# Nanobody replacements against a DUF2845 protein

The surface this nanobody covers is built mostly from β-strands, with hydrophobic and aromatic side chains lying among acidic groups and an arginine. It belongs to a DUF2845 domain-containing protein from Gammaproteobacteria. All structures and binding outcomes here are computational estimates, and none has been measured.

Target sequence: MKTLPCLFAATLLLASTANANTFRCESKLVSVGDRTVEVQRKCGEPASRNFIGYSETTSGRQEMQVEEWVYGPNNGMYHYLRFVGGRLSEIDSQRN

Starting nanobody: DVQLVESGGGLVQPGGSLRLSCAASGFTFSSYYMGWFRQAPGKEREFIGGINKSGSRTYYAVSVKGRFTISRDNSKNTLYLQMNSLRPEDTAVYYCAAQSYGSFWRPLSYAYWGQGTLVTVSS

Predicted structure:
């Protein structure tokens, strides 16, 4: 009846949550939560910036402005950084 | 084959509400950013909102701020658009779409499109 639950559960849990909420530009990292000015100082000017509209969480309690910055291409890789209320909230990395 | 099928369109009076559904098949729905677009006669297709893969973040164009709500149910492969406080200028064909790559607010970033469902808002 001996247990192997820790191997089972720990492996699945850690693998499921190993989400990169960071973006590396050169030798610096930006993270979800960083302000626009910090990202710009670390990563320089994006290839484009666009105001898109607004976002809200699942709770629907906060409506905040959304700006999208695009970095790349770097080896065919584009990085779409979405700032909600001036803070980096989503990093979407795509290969073309 | 990939399919996106919108339903729930119809005629509604100003101030009314409508709920659109988009049933997806032929691809891994939960792996895609999804968007809602609309096109009024004689106008270009307009981004109205989008939702990330998990459904934890939604994005809305200014024109629909506070009136429309996007959700998804990945267990049912279905995307939803709740439209409240409808106005005559919301009259359009509404399309759901699945993103391929690029900025999610641009129609060119979407690989798969539904046939559309007509919403008419008239007094």
């Amino acid at each position: 009846m001996k247990t192997l639950p820790c191997l089972f559960a720990a492996t699945l849990l850690l693998a499921s949550t190993a989400n990169a909420n960071t973006f590396r530009c050169e030798s610096k990292l930006v993270s979800v939560g960083d302000r626009t000015v910090e990202v710009q100082r670390k990563c320089g000017e994006p290839a484009s910036r666009n105001f898109i509209g607004y976002s809200e969480t699942t709770s629907g309690r906060q409506e905040m402005q959304v700006e999208e910055w695009v970095y790349g291409p770097n080896n065919g890789m584009y990085h779409y950084l979405r700032f909600v209320g001036g803070r980096l909230s989503e990093i979407d990395s795509q290969r073309n | 084959d990939v399919q996106l099928v919108e339903s729930g369109g119809g005629l509604v009076q100003p101030g009314g509400s409508l709920r659109l559904s988009c049933a997806a098949s032929g691809f891994t729905f939960s792996s895609y950013y999804m968007g809602w677009f609309r096109q009024a006669p004689g106008k270009e297709r307009e981004f109205i909102g989008g939702i990330n893969k998990s459904g934890s973040r939604t994005y809305y164009a200014v024109s629909v701020k506070g009136r429309f709500t996007i959700s998804r149910d990945n267990s049912k492969n279905t995307l939803y658009l709740q439209m409240n406080s409808l106005r005559p200028e919301d009259t359009a064909v509404y399309y759901c779409a699945a993103q391929s790559y690029g900025s999610f607010w641009r129609p060119l970033s979407y690989a798969y499109w539904g046939q559309g469902t007509l919403v008419t808002v008239s007094s």

Numbering runs sequentially along each chain, without an antibody scheme, and residues are the binder's unless marked as the target's.

At the start, Tyr33 in CDR1 and Asn52 and Tyr59 in CDR2 hydrogen-bond to target Glu90. Framework Tyr60 pairs its backbone with that of target Tyr54. In CDR3, Phe104 and Trp105 cover target Ile52, while Ser103 and Trp105 hydrogen-bond to target Glu68. Each variant is built on the best design so far, the incumbent.

## Arg57→Ser and Ser103→Thr

If you make these replacements, predicted binding goes down sharply. Arg57 in CDR2 only grazes target Ser89 and Glu90, while Ser103 bonds to target Glu68. Threonine keeps the hydroxyl but adds a branch that may crowd this site. The variant has no reliable pose, so the cause remains open.

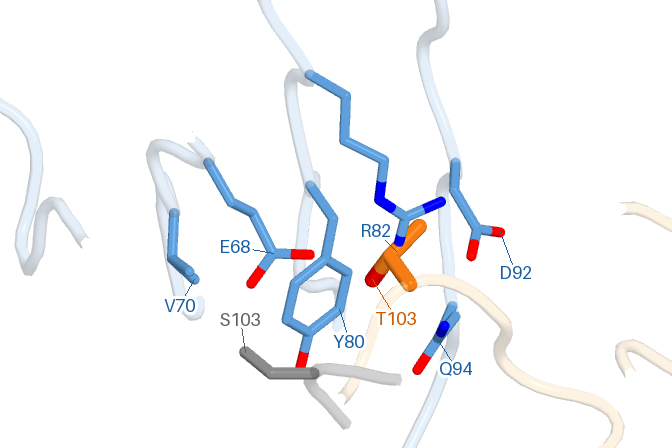
Ser103→Thr laid onto the incumbent's pose, with the old side chain gray, the new one orange, and target residues including Glu68, Val70 and Tyr80 blue. Only one of the repeated predictions is pictured each time, with dashes for its possible hydrogen bonds; a bond that most other predictions lack is treated as absent in the text.

## Arg57→Ile and Gly102→Val

Against the incumbent, this variant ranks far lower for predicted binding, and it cannot be placed with confidence. Arg57 has little contact to lose, but Gly102 in CDR3 brings its backbone close enough to hydrogen-bond to target Gln94. A branched side chain could obstruct that approach.

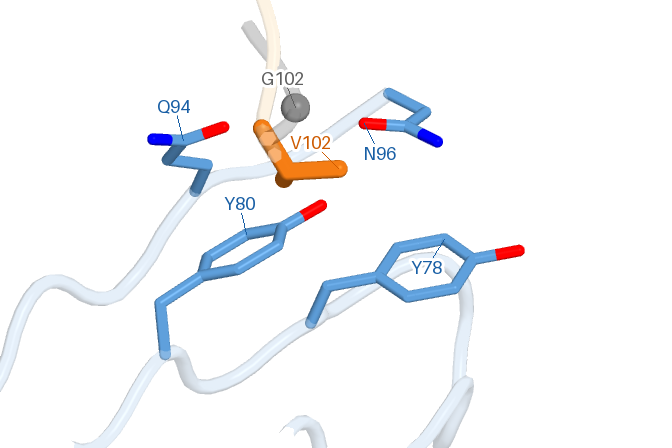
Gly102→Val laid onto the incumbent's pose, near target Tyr78, Tyr80, Gln94 and Asn96.

## Tyr33→Arg and Phe104→Glu

This variant loses predicted affinity. Tyr33 hydrogen-bonds to target Arg82 and Glu90, and Phe104 rests on target Ile52 and Arg82. In their place, Arg33 forms a salt bridge with target Glu90 but sits near target Arg82, while Glu104 does the reverse and leaves target Ile52.

The binder shifts, and Thr58 loses its bonds to target Ser55 and Glu56. With opposite target charges so close together, repulsion plausibly offsets each new attraction.

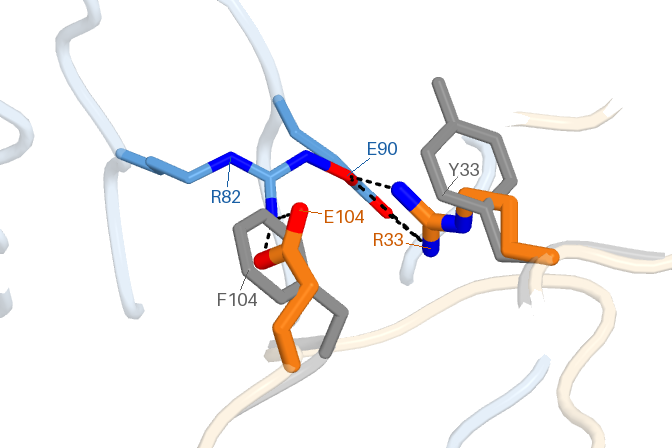
Tyr33→Arg and Phe104→Glu beside target Arg82 and Glu90, with the old binder laid onto the new pose.

## Trp105→Ile and Arg106→His

Modelled affinity sinks below the incumbent's. Ile105 still lies against target Asn50 and Ile52, but it lacks the indole's hydrogen bond to target Glu68. Neither residue at 106 holds a steady contact. The pose shifts and picks up contacts through Phe47 and the CDR3 backbone, apparently too little to compensate.

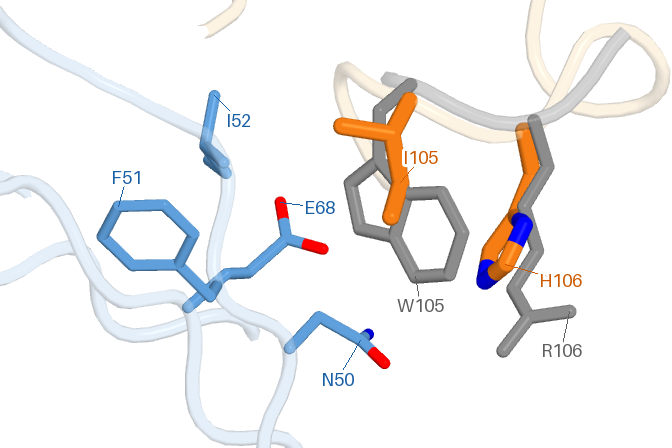
Trp105→Ile and Arg106→His with target Asn50, Phe51, Ile52 and Glu68.

## Gly102→Ser and Arg106→Leu

These CDR3 replacements are predicted to disfavor binding. In the incumbent, Gly102 bonds to target Gln94 and Arg106 makes no lasting contact. No dependable pose emerges for the variant. Even a small side chain may be unwelcome at 102, although Leu106 could also disturb the loop.

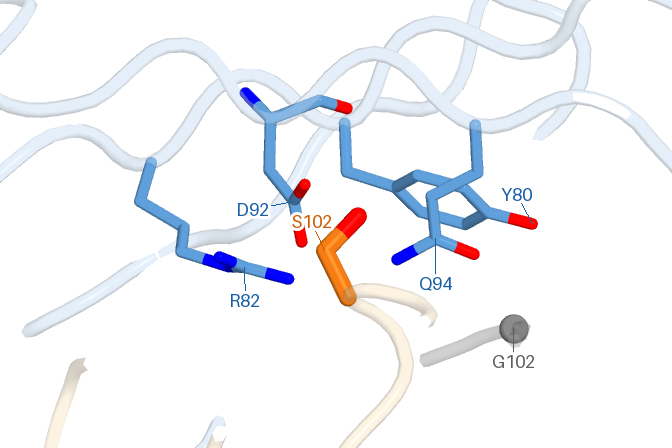
Gly102→Ser laid onto the incumbent's pose, among target Tyr80, Arg82, Asp92 and Gln94.

## Tyr59→Glu and Gly102→Lys

Computed binding worsens, and the variant's placement is uncertain. Tyr59 lies across target Ser55, Val66 and Arg82 and bonds to target Glu90. Glutamate would remove the ring and bring a negative charge toward that acid, while lysine adds bulk where Gly102 approaches target Gln94.

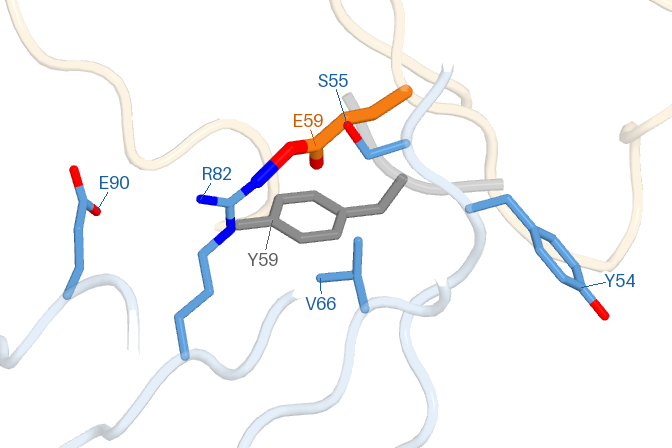
Tyr59→Glu with target Ser55, Val66, Arg82 and Glu90.

## Arg57→Gly and Tyr59→His

If you make this pair of replacements, predicted binding drops steeply. There is no trustworthy pose from which to read new contacts. Glycine may loosen CDR2, and histidine may be too short to span target Val66 and Glu90 as tyrosine does.

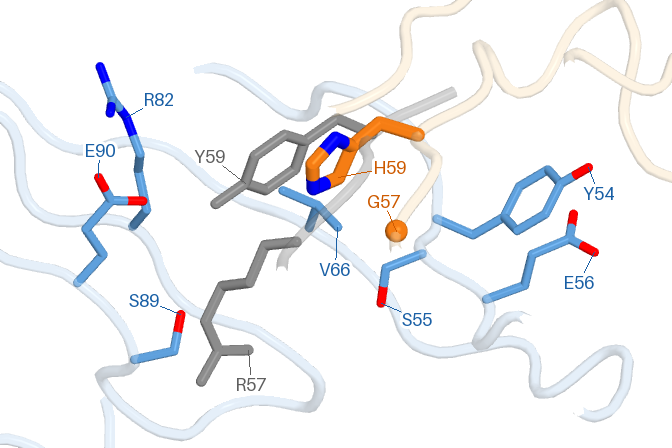
Tyr59→His and Arg57→Gly with target Ser55, Val66, Arg82, Ser89 and Glu90.

## Thr58→Ser and Trp105→Pro

Compared with the incumbent, still the starting design, this variant ranks lower for predicted binding. Serine could in principle keep Thr58's hydrogen bonds to target Ser55 and Glu56. Proline constrains the backbone and removes the indole that meets target Asn50, Ile52 and Glu68. It seems the likelier cause, but the pose is too uncertain to tell.

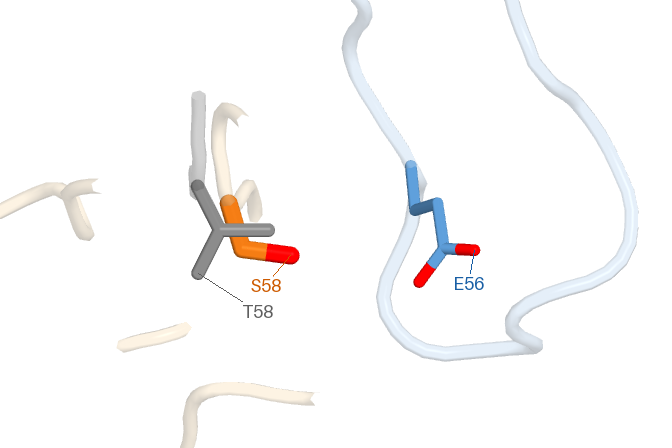
Thr58→Ser beside target Glu56.

## Tyr101→Gly and Phe104→Ile

This variant gains predicted affinity and becomes the incumbent. Tyr101 leans on target Asn96, whereas Gly101 only brushes target Asp92, Ser93 and Gln94. Ile104 preserves phenylalanine's packing against target Ile52 and Arg82 and adds a backbone hydrogen bond to target Glu68.

Elsewhere, Gly102 bonds to target Arg82, framework Phe47 reaches target Ile52, and Arg57 meets target Val84. Shedding the rings may let CDR3 settle closer, though neither replacement can be credited alone.

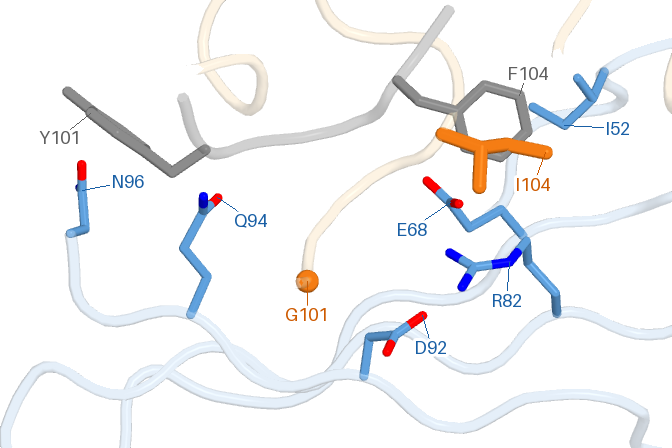
Phe104→Ile and Tyr101→Gly with target Ile52, Glu68, Arg82, Gln94 and Asn96.

## Arg57→Thr and Trp105→Gly

Expected affinity falls below that of the new incumbent. Arg57 now bonds to target Ser55 and rests on target Val84, but Thr57 merely skims target Ser55 and Glu56. Gly105 gives up tryptophan's contacts with target Asn50 and Glu68 and scarcely reaches target Ile52. Ser109 also lets go of target Gln94. Both smaller residues appear to leave surface uncovered.

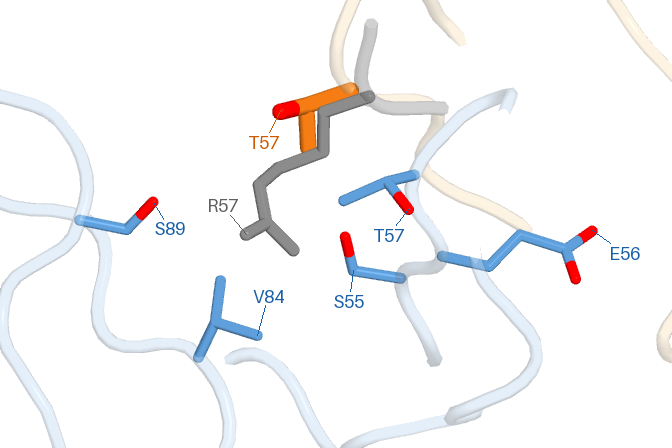
Arg57→Thr with target Ser55, Glu56, Val84 and Ser89.

## Arg57→Ile and Trp105→Asn

Together these replacements favor binding in the model, and both carry forward. Ile57 leaves target Ser55 and Val84 to lie against target Glu90. Asn105 stays on target Ile52 and exchanges tryptophan's bond to target Glu68 for bonds to target Asn50 and the backbone of target Phe51.

The pose shifts at the cost of some CDR2 backbone pairing. A compact amide, able to donate and accept hydrogen bonds, may repay that loss. Ile57's presence here also suggests that Val102 was the larger problem in their earlier pairing, although the surrounding design has changed.

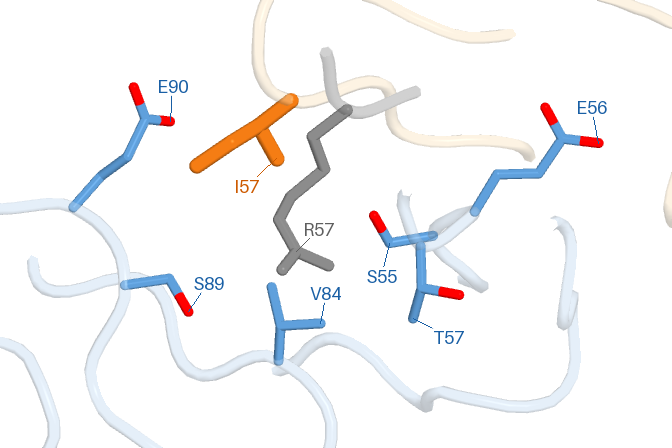
Arg57→Ile with target Ser55, Val84, Ser89 and Glu90.

## Tyr33→Lys and Ile104→His

Predicted binding worsens greatly. Tyr33 touches target Arg82 and Glu90 only lightly in this incumbent. Lys33 makes a salt bridge to target Asp92 but puts its charge near target Arg82. His104 retains contact with that arginine while losing isoleucine's hold on target Ile52 and Glu68.

The bonds from Asn52 to target Glu90 and from Asn105 to target Asn50 also disappear. Again, a salt bridge beside a like charge seems a poor trade for hydrophobic packing.

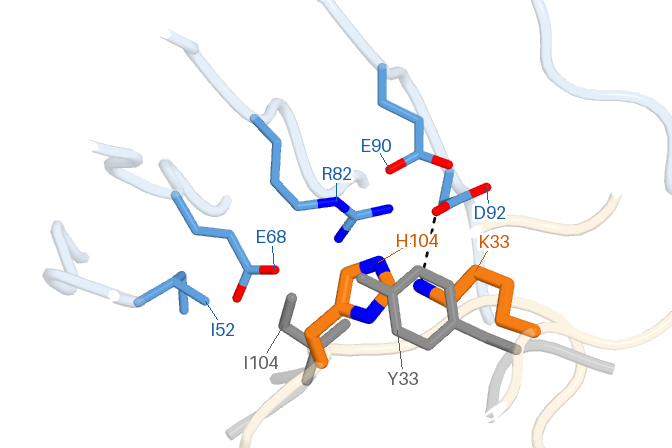
Ile104→His and Tyr33→Lys with target Ile52, Glu68, Arg82, Glu90 and Asp92.

## Tyr59→Met and Ile104→Met

If you put methionine at both positions, predicted binding goes up, making this the incumbent. Met59 gives up tyrosine's contacts with target Arg82 and Glu90, keeps target Val66 and reaches target Ile52. Met104 has the same partners as isoleucine.

Tyr33 settles against target Glu90 and Asp92, and the Ser100 backbone bonds to target Gln94, though Ile57 and Val62 lose some packing. Flexible, unbranched side chains may fit more closely around target Ile52.

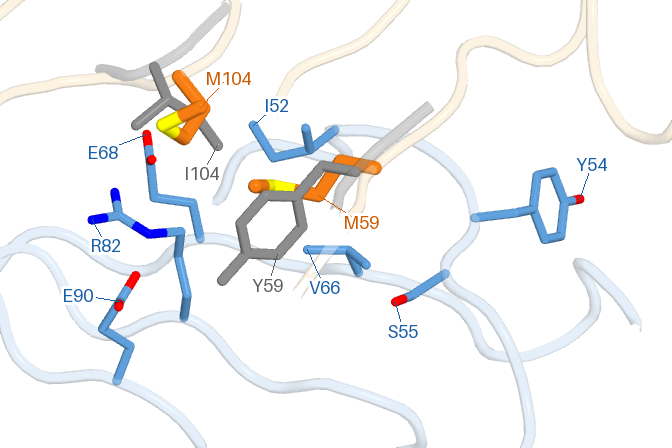
Tyr59→Met and Ile104→Met with target Ile52, Val66, Glu68, Arg82 and Glu90.

## Ile57→Val and Met59→Ile

Set against the incumbent, this variant ranks far lower for computed binding. Ile57 rests on target Ser89, which the shorter valine hardly reaches. Ile59 keeps methionine's partners and adds target Gly53, yet Phe47 and Met104 come away from target Ile52, and Ser100 loses its bond to target Gln94. Branching at 59 may displace neighbours from the shared hydrophobic patch.

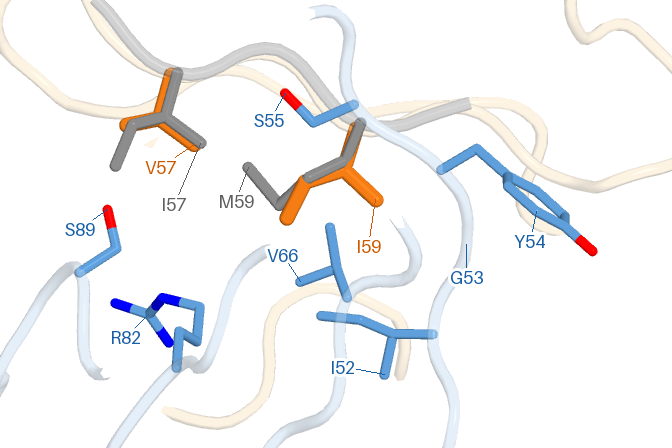
Met59→Ile and Ile57→Val with target Ile52, Gly53, Val66 and Ser89.

## Gly102→Asn and Met104→Phe

This variant suffers a large loss of predicted affinity and yields no convincing pose. The incumbent's Gly102 bonds through its backbone to target Arg82 and Asp92, and Met104 lies against target Ile52 and Arg82. Phenylalanine fits at 104 in the starting design, so suspicion falls more on Asn102, although the ring may fit less well alongside Met59.

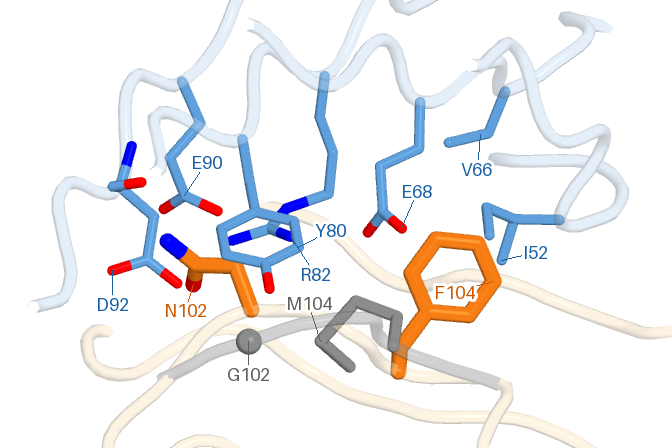
Gly102→Asn and Met104→Phe laid onto the incumbent's pose, with target Ile52, Glu68, Tyr80, Arg82 and Asp92.

## Ser100→Leu and Ser103→His

These CDR3 replacements are predicted to favor binding, and both are kept. Leu100 makes the same backbone bond to target Gln94 as serine. His103 drops serine's bond to target Asn50, retains the one to target Glu68 and adds packing against target Tyr80. A ring that also hydrogen-bonds plausibly suits this acidic and aromatic site, though its effect is not separated from leucine's.

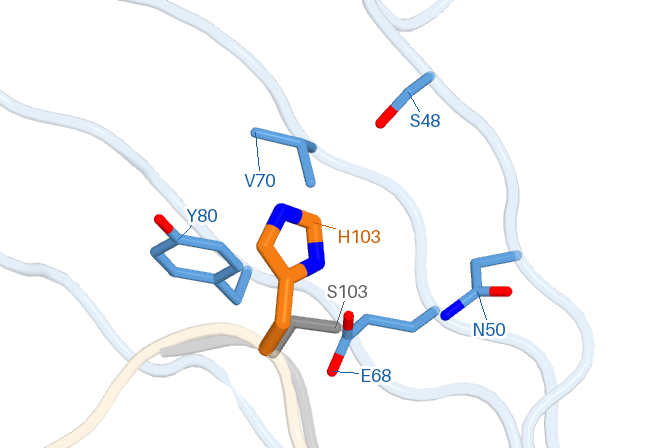
Ser103→His with target Asn50, Glu68, Val70 and Tyr80.

## Leu100→His and Asn105→Val

Modelled affinity sinks far below the incumbent's. His100 keeps the backbone bond to target Gln94 and adds contact with target Thr17. Val105 stays on target Ile52 but cannot reproduce asparagine's bond to target Asn50, which may account for part of the drop. In the framework, Tyr60 loses its bond to target Glu56, and Lys65 moves from target Gln62 to a salt bridge with target Glu63.

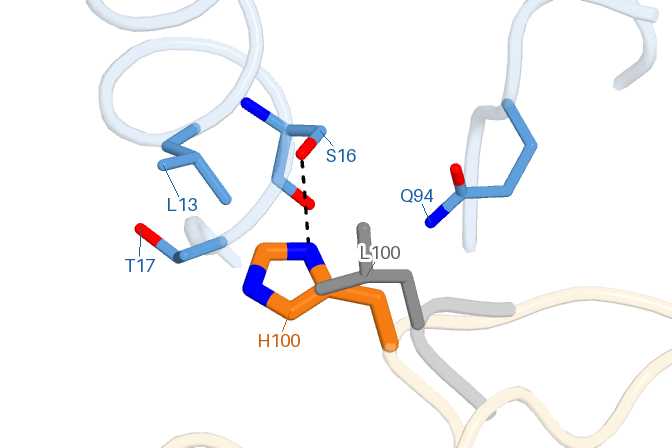
Leu100→His with target Leu13, Ser16, Thr17 and Gln94.

## Ser31→Lys and Met59→Leu

Predicted binding worsens. Ser31 in CDR1 grazes target Thr17, and Lys31 finds no stable partner. Leu59 adds target Gly53 to methionine's contacts with target Ile52 and Val66, but Phe47 leaves target Ile52 and Tyr60 loses contacts with target Glu56 and Gln62. The resemblance to Ile59 suggests that branched side chains fit this patch less well.

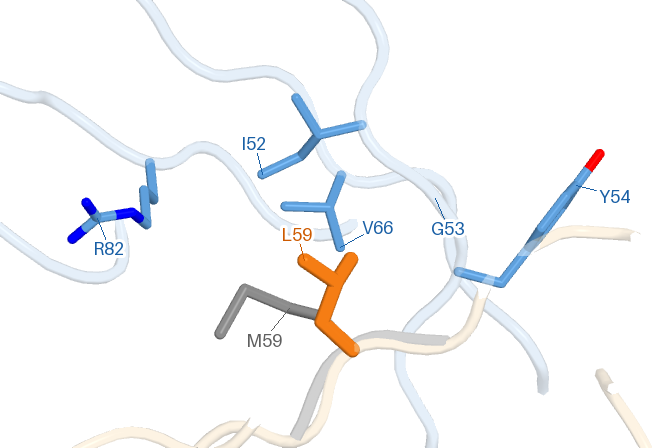
Met59→Leu with target Ile52, Gly53, Tyr54, Val66 and Arg82.

## The final design and what the target favors

The best design carries Arg57→Ile, Tyr59→Met, Ser100→Leu, Tyr101→Gly, Ser103→His, Phe104→Met and Trp105→Asn. It ranks far above the start for predicted binding, and its interface is modelled with confidence.

Final sequence: DVQLVESGGGLVQPGGSLRLSCAASGFTFSSYYMGWFRQAPGKEREFIGGINKSGSITMYAVSVKGRFTISRDNSKNTLYLQMNSLRPEDTAVYYCAAQLGGHMNRPLSYAYWGQGTLVTVSS

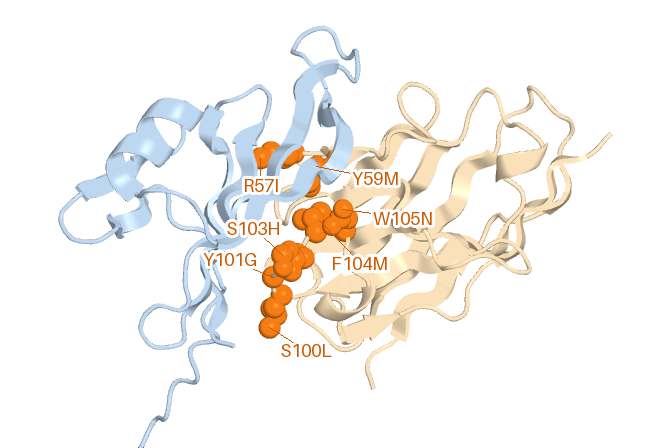
The final complex, with the target pale blue, the binder pale orange and the side chains that differ from the start as orange spheres.

Because the replacements come in pairs, preferences at single positions are inferences. The predictions favor a hydrophobic cluster around target Ile52 and Val66, made of Phe47 and flexible methionines at 59 and 104. Beside it they favor residues that both pack and hydrogen-bond: His103 at target Glu68 and Tyr80, and Asn105 at target Asn50 and Ile52.

The favored CDR3 has glycines at 101 and 102, and uses its backbone at 100, 102 and 104 to engage target Gln94, Asp92, Arg82 and Glu68. Neutral, polar Tyr33 and Asn52 meet target Glu90, and Ile57 covers target Ser89. Thr58 and Tyr60 hold the target strand from Tyr54 to Glu56.

The predictions argue against a side chain at 102, branched or acidic residues at 59, polar residues at 104, and a residue at 105 whose side chain cannot hydrogen-bond. They also disfavor added charges near target Arg82, Glu90 and Asp92, where each salt bridge gained comes with a like charge nearby.